# Side-chain swaps in a minibinder against a DUF4468 domain-containing protein

The target, from a Flavobacteriaceae DUF4468 domain-containing protein, had this sequence: MRIYYFNILFITFLVFGCDSKKSKDSQAKIGVENSSISSVDYNQKMEVIRANFKRINSMKNWTVVDSVELDDSTEGGQAKFYFANKQLQKIVAVYYGESGKNVIEYYLLDSKLSFVFRKEFRYNRPIYWNELDDEEFDLNKSIITETRSYFYKDVLFEQIKSTKETNDILKENLVKEQKLIEADYNSLKQLSLVRQI

The starting design was an 82-residue helical minibinder: MDKELKRLFFKVMVAQQFSDNPEDIQDLLKEMIEKFGDTEEGKRVIYAGFKLYFNKFPDKAQNMREYFVNLFGEEAAKKHIK

Folding the sequences together gives this model.
């Protein structure tokens, strides 16, 4: 069961107070060259990813939307595959359990992962067990954890989680996280390819 | 839980996630009520289904709340689907 998701708002704008402020010192020139290249590379990657996210979410007329039932969770799941011009653009997978659900969105750019948005819902009450509860199930009372995973040219280079309870994300952990995300993505992608036969 | 009740509720959850058509959930709820509406387990799952409907379609909640009241009474509505 996939139960680990986090919730963070998208950065709606990227404002660097020092976007063009470069020191004229020798140290600043050397630092500016390396720092500017690294900072520009990060900001450029994020711009590409955000633009692609907006492009996909602005689409209104998909050429094909496939639905596939998933068997790999306690209460089942469903995946939808969104195509434009015969190219897969987006996958939405939902996995249901007794005490929560996991919603994962995969955004593609040029047939590669660009952004993965994972929401984990922990319900305030289990939906359908036969215990007596004073408080009723209410989806709006769920604890939601979001995880945002940013890919550029097949590399997971940034992951942002919504809760302080999560340990700091180390760079070496991104390689491990990338493998986990790609395993799930590749499994889903195989389901979409079988249906095209 | 009864297998058929689970199956119907799964369809409600999928429709709540993916469908823009209120009838997709309404029809499932009606079937759940017909088959399971007279057991305590069935009622709990049905109440959860109504809450999923209201979450998805808040602008249509008044008519479905009235439908709920006609079936289960005002006291159940105040307790379970407020």
């Amino acid at each position: 069961m996939r139960i680990y998701y986090f919730n963070i708002l998208f950065i709606t704008f990227l404002v660097f107070g020092c976007d063009s402020k470069k020191s004229k010192d020798s140290q600043a020139k050397i630092g500016v060259e390396n720092s500017s290249i690294s900072s520009v590379d990060y900001n450029q990657k994020m711009e590409v990813i955000r633009a692609n996210f907006k492009r996909i979410n602005s689409m209104k007329n998909w050429t094909v939307v496939d639905s596939v039932e998933l068997d790999d969770s306690t209460e089942g799941g469903q995946a939808k595959f969104y195509f434009a011009n015969k190219q897969l653009q987006k996958i939405v997978a939902v996995y249901y359990g007794e005490s929560g659900k996991n919603v994962i969105e995969y955004y593609l750019l040029d047939s590669k992962l660009s952004f993965v948005f994972r929401k984990e819902f922990r319900y305030n009450r289990p939906i359908y067990w036969n215990e007596l509860d004073d408080e009723e199930f209410d989806l709006n009372k769920s604890i939601i954890t979001e995880t945002r995973s940013y890919f550029y040219k097949d590399v997971l280079f940034e992951q942002i989680k919504s809760t302080k309870e999560t340990n700091d994300i180390l760079k070496e952990n991104l390689v491990k996280e990338q493998k986990l995300i790609e395993a799930d993505y590749n499994s889903l992608k195989q389901l979409s390819l079988v249906r095209q036969i | 839980m009864d297998k058929e009740l689970k199956r119907l509720f799964f369809k409600v959850m999928v429709a709540q996630q993916f469908s823009d058509n209120p009838e997709d959930i309404q029809d499932l709820l009606k079937e759940m009520i017909e088959k399971f509406g007279d057991t305590e387990e069935g009622k709990r799952v049905i109440y959860a289904g109504f809450k999923l409907y209201f979450n998805k379609f808040p602008d249509k909640a008044q008519n479905m709340r009235e439908y709920f009241v006609n079936l289960f009474g005002e006291e159940a509505a105040k307790k379970h689907i407020k």

The site comprised a set of strands, bearing Gly76, Gly77, Gln78, Val94 and Tyr96, and loops bearing Ile127, Tyr128, Glu136 and Phe137. Binder helix 1 lay mainly against the strands, while helices 3 and 5 met the loops. All structures and binding outcomes described here were computed rather than measured. Each variant was built on, and compared with, the working design, the best one so far.

## Q16F

Q16F left predicted affinity essentially unchanged. Gln16, in binder helix 1, had only brushed the target's Lys101 and Leu139. The phenylalanine rested against Leu139, but this hydrophobic contact at an apparently peripheral position brought no net gain, and the swap was not kept.

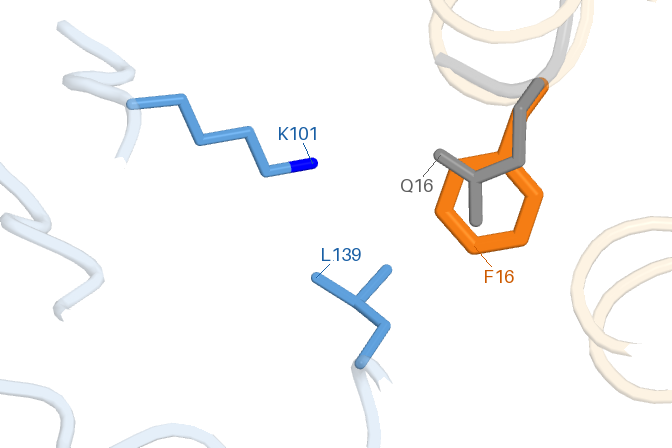
Q16F beside target Lys101 and Leu139, with the old side chain gray, the new one orange and target residues blue. Dashes in these pictures mark polar contacts in a single prediction; the discussion ignores those that don't recur across predictions.

## A48W

With A48W, the modelled interface was about as good as before. Ala48, in helix 3, had touched target Phe137, and tryptophan also reached Arg125 and Ile127. However, the binder shifted and its Lys51 lost a hydrogen bond to the Phe137 backbone, so gains and losses may have cancelled. Alanine stayed.

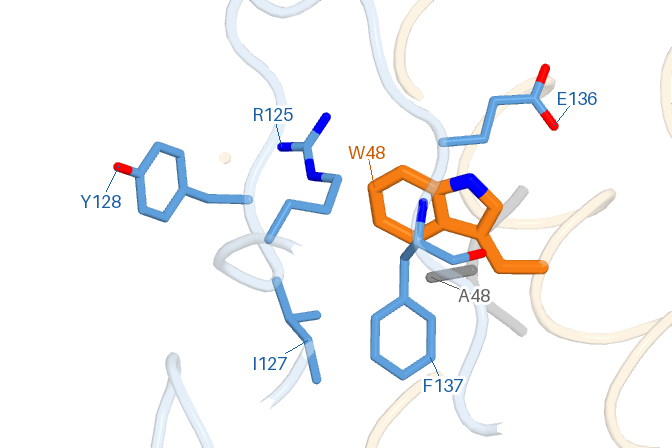
A48W with target Arg125, Ile127 and Phe137.

## K51L

K51L raised predicted affinity substantially. In helix 3, the lysine's hydrogen bond to the backbone of target Phe137 gave way to leucine packing against that residue. A nonpolar side chain probably suited the aromatic ring better, being less costly to remove from water than a charged one. Binder Tyr47 also gained a hydrogen bond to target Glu136, and Ala48 moved from Phe137 to Ile127, although the salt bridge from binder Lys6 to target Glu75 was lost. This variant became the working design.

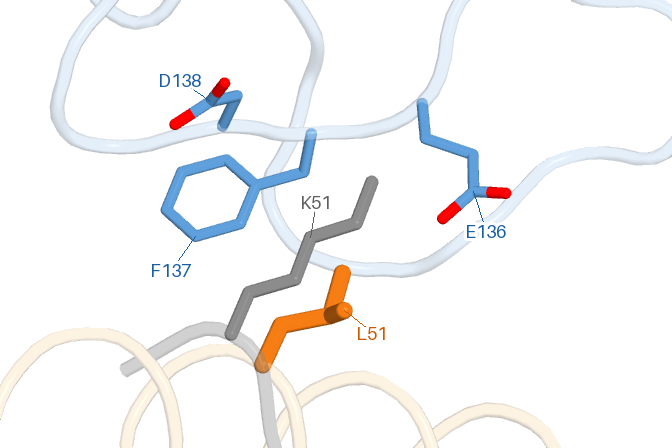
K51L with target Glu136, Phe137 and Asp138.

## A48N/L51S/H80W

The modelled interface deteriorated sharply with A48N/L51S/H80W. Binder Asn48 formed hydrogen bonds to the target backbone at Ile127 and Trp129, but the small, polar Ser51 scarcely reached Phe137. In helix 5, Trp80 lost the histidine's hydrogen bond to target Glu136, and the binder as a whole moved. The new bonds seemingly did not offset these losses, though no single swap could be blamed.

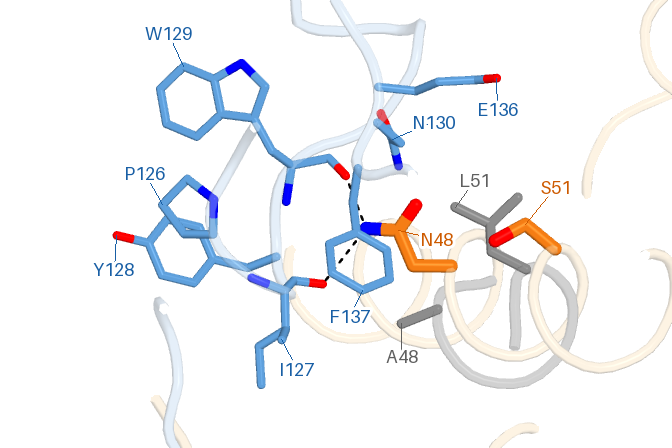
A48N/L51S with target Ile127, Trp129 and Phe137.

## F10M/V14P/Y47V

F10M/V14P/Y47V gave much lower predicted affinity. Binder Phe10 had lain against target Glu69, Gly76, Gly77 and Tyr96, where the glycines' lack of side chains plausibly left room for a flat ring. Methionine made only glancing contacts. Pro14, a residue that tends to disrupt helices, loosened the contact with target Gln78, and Val47 lacked a hydroxyl to bond with Glu136. Any of these could have contributed, and the binding position also changed.

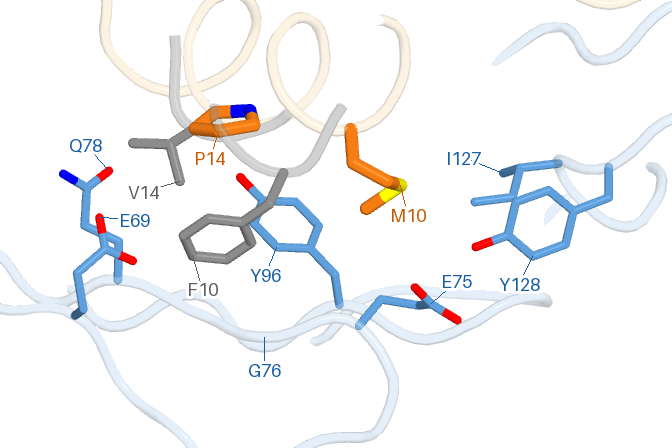
F10M/V14P with target Glu75, Gly76, Gln78 and Tyr96.

## F10R/M13Y/N55V

Predicted affinity fell steeply with F10R/M13Y/N55V. Of the target residues that Phe10 had covered, arginine retained only Gly76. Binder Val55 still touched Leu139 and Asn140 but could not reproduce the asparagine's hydrogen bond to Asn140. Tyr13, replacing a methionine that lay on target Tyr96, added hydrogen bonds to Tyr123 and the Gly97 backbone, yet any benefit was apparently outweighed.

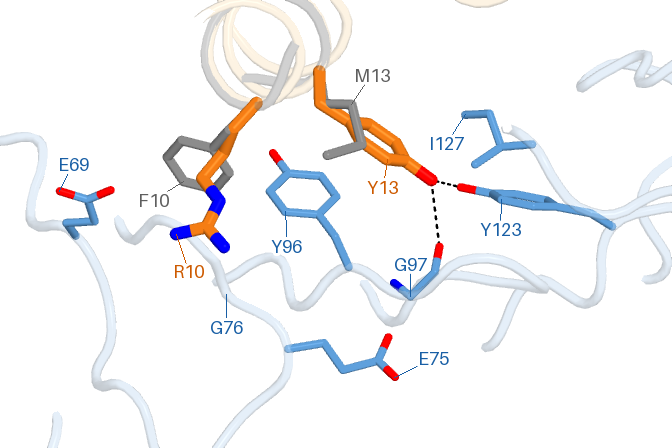
F10R/M13Y with target Gly76, Tyr96, Gly97 and Tyr123.

## F10W/F18L/A48V

F10W/F18L/A48V made the modelled interface far worse, and the binder could not be placed reliably. The swaps enlarged the ring over the target's glycines, removed the ring lying across Gln78, Lys80, Val92 and Val94, and added bulk beside Ile127. Without a dependable structure, the cause remained unresolved.

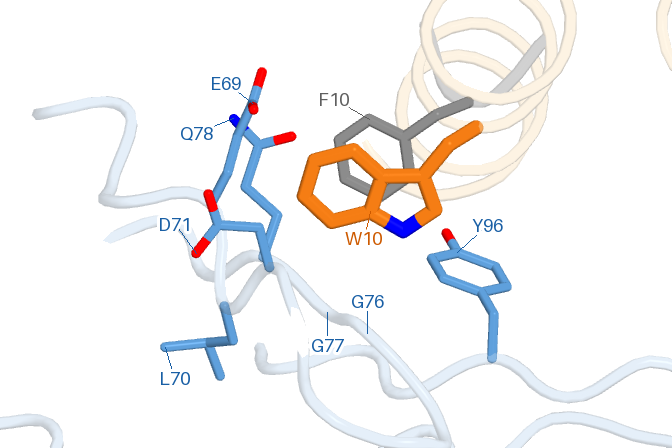
F10W with target Glu69, Gly76, Gly77 and Tyr96.

## V14I

V14I lowered predicted affinity. Isoleucine preserved the valine's contact with target Gln78 and added Tyr96, but binder Phe18, a helical turn away, lost its own contact with Gln78. Even one extra methylene group may have crowded this part of helix 1.

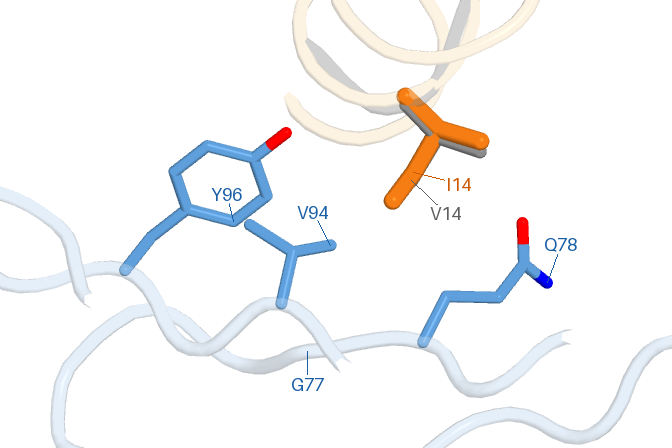
V14I with target Gln78 and Tyr96.

## F10R/D38N/L51K

With F10R/D38N/L51K, the modelled interface deteriorated greatly. Binder Arg10 only grazed target Gly76, and loop position 38 had no persistent target contact before or after. Lys51 formed a salt bridge with Glu136 and regained its bond to the Phe137 backbone, but the leucine's packing was gone and the binder shifted. Polar contacts appeared to be a poor exchange for the hydrophobic ones.

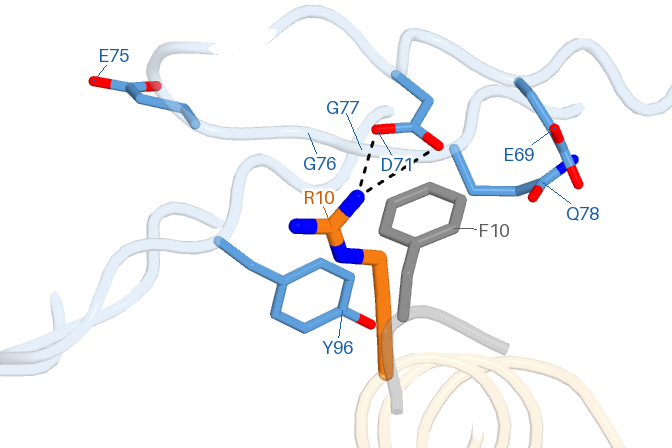
F10R with target Glu69, Gly76 and Tyr96.

## F9W/F10Q/L52M

Predicted affinity was far lower for F9W/F10Q/L52M, which yielded no trustworthy binding arrangement. Besides removing the Phe10 ring, it altered binder Phe9, which had rested on target Ile127 and Tyr128, and Leu52, which had contacted Ile127 and Phe137. Disturbed hydrophobic packing was a plausible explanation, but the new contacts could not be assessed.

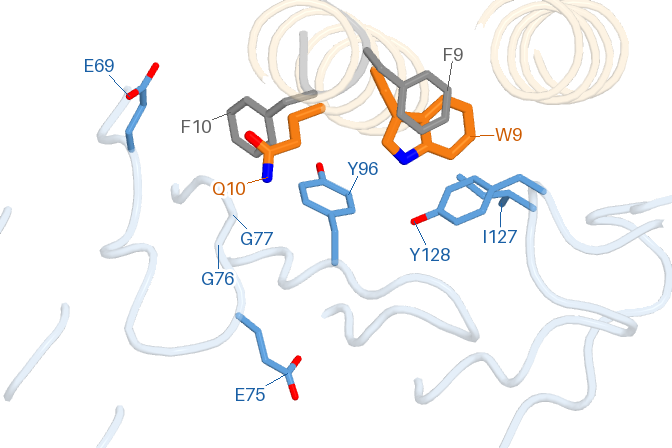
F10Q/F9W with target Gly76, Tyr96, Ile127 and Tyr128.

## F10R/L51K/H80V

F10R/L51K/H80V caused a large drop in predicted affinity. Here binder Arg10 lay on the target's glycines and bonded to the backbone of Leu70 and Gly77, but missed Tyr96. Lys51 touched Phe137 and Asp138, whereas Val80 lost hold of Glu136. The return of the salt bridge from binder Lys6 to target Glu75 did not compensate. Reversing K51L probably explained part of the loss.

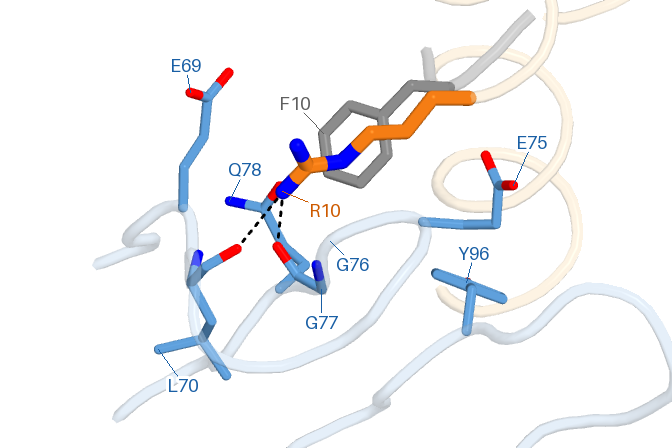
F10R with target Leu70, Gly76, Gly77 and Tyr96.

## H80N

The modelled interface deteriorated with H80N. Binder His80 had formed a hydrogen bond with target Glu136, which asparagine hardly touched. Although asparagine can also donate hydrogen bonds, its shorter side chain probably could not reach the carboxylate from helix 5.

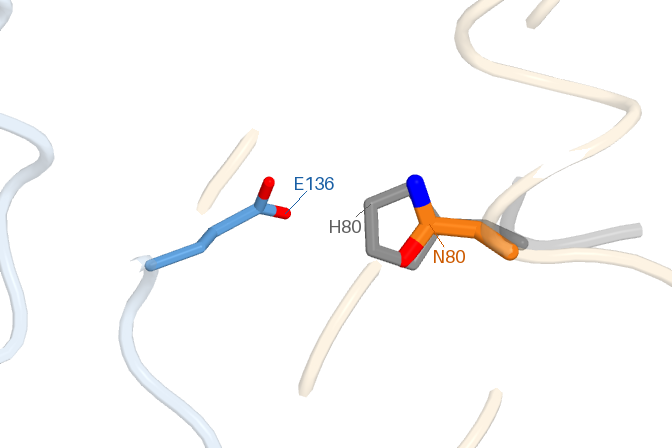
H80N with target Glu136.

## V14F

V14F reduced predicted affinity considerably. The new residue contacted target Gln78, Lys80 and Tyr96, with a backbone hydrogen bond to the last, but the binder was displaced. Its Phe10 left target Glu69 and Gly77, and its Phe9 left Tyr128. As with isoleucine, extra bulk at position 14 seemed to gain contacts at the expense of neighbouring aromatic residues.

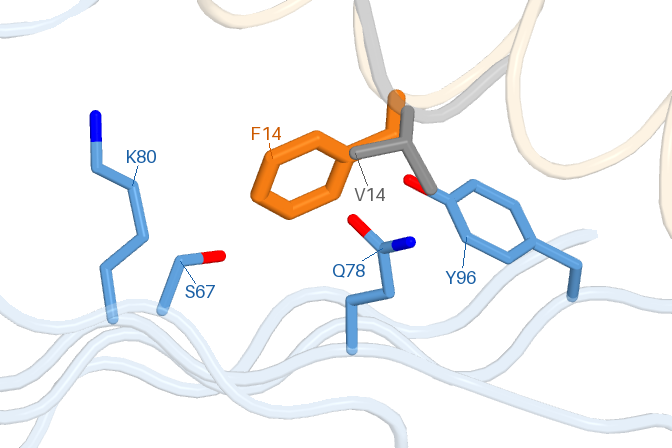
V14F with target Gln78, Lys80 and Tyr96.

## L51F

L51F led to a far poorer modelled interface, with no reliable placement of the binder. The leucine had fitted against target Phe137, and a larger, rigid ring may not have been accommodated, though no contacts could confirm this. Hydrophobicity alone appeared insufficient at position 51.

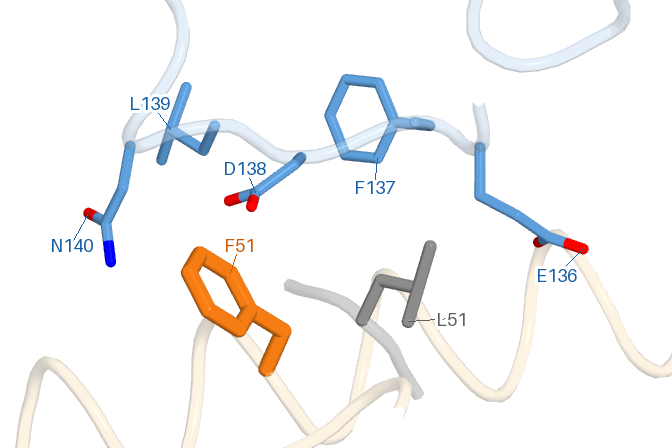
L51F with target Glu136, Phe137 and Leu139.

## F18G

Predicted affinity was much lower after F18G. Binder Phe18 had covered target Gln78, Lys80, Val92 and Val94, whereas glycine barely approached Lys80. The adjacent binder Gln17 also lost contact with target Val103. Uncovering the nonpolar valine patch was the likely cause, perhaps compounded by glycine's low helix propensity.

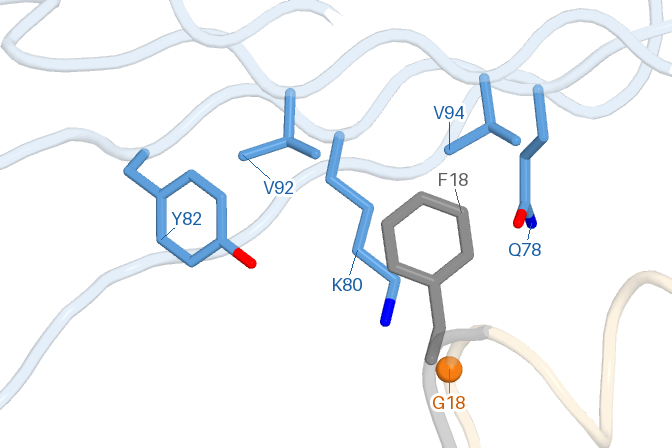
F18G with target Gln78, Lys80, Val92 and Val94.

## M13R/Q16H/H80R

M13R/Q16H/H80R improved the modelled interface. Binder Arg13 kept the methionine's packing and backbone hydrogen bond with target Tyr96, adding a salt bridge to Glu75 and hydrogen bonds to Tyr123 and the Gly97 backbone. Arg80 replaced the histidine's hydrogen bond to Glu136 with a salt bridge, while His16 remained as peripheral as the glutamine. Elsewhere, binder Arg7 paired with target Glu69, and Gln17 lost a hydrogen bond to Lys101. Long, positive side chains plausibly suited these acidic residues, but the swaps were not tested separately. All three were kept.

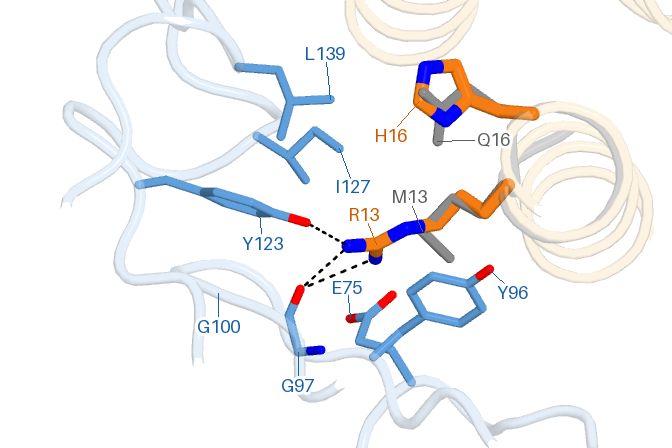
M13R/Q16H with target Glu75, Tyr96, Gly97, Tyr123 and Leu139.

## The resulting design

The best design combined K51L with M13R/Q16H/H80R: MDKELKRLFFKVRVAHQFSDNPEDIQDLLKEMIEKFGDTEEGKRVIYAGFLLYFNKFPDKAQNMREYFVNLFGEEAAKKRIK

Its interface was modelled with confidence, and its predicted affinity was far higher than that of the starting design.

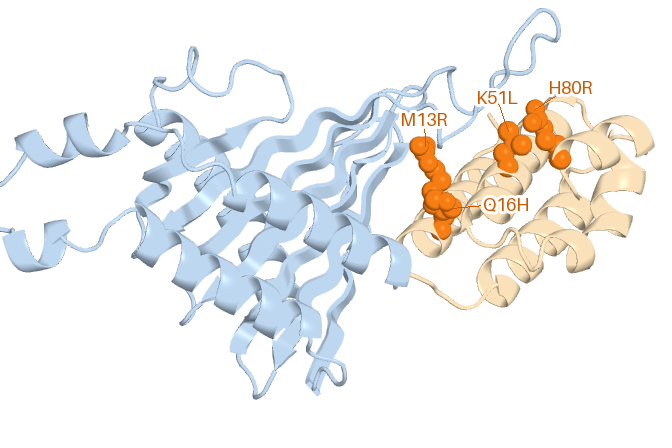
The whole complex, with the target pale blue, the binder pale orange and side chains that differ from the start as orange spheres.

## What the target favored

The predictions favored a closely fitted hydrophobic centre. Single swaps supported binder Leu51 against target Phe137, Phe18 over Val92 and Val94, and the compact Val14 beside Gln78. Phe10 over the target's glycines also appeared important: every variant replacing it fared far worse, although each carried other swaps. Binder Phe9, Ala48 and Leu52 supplied nonpolar packing around target Ile127.

Around this centre, the predictions favored hydrogen-bond donors with enough reach: binder Arg13 toward target Glu75, Arg80 and Tyr47 toward Glu136, and Asn55 toward Asn140. These rested largely on combined swaps. Extra bulk at positions 16 and 48 alone gained nothing. The changes to avoid were enlarging position 14, stripping the side chain from 18, shortening 80, and placing lysine or phenylalanine at 51.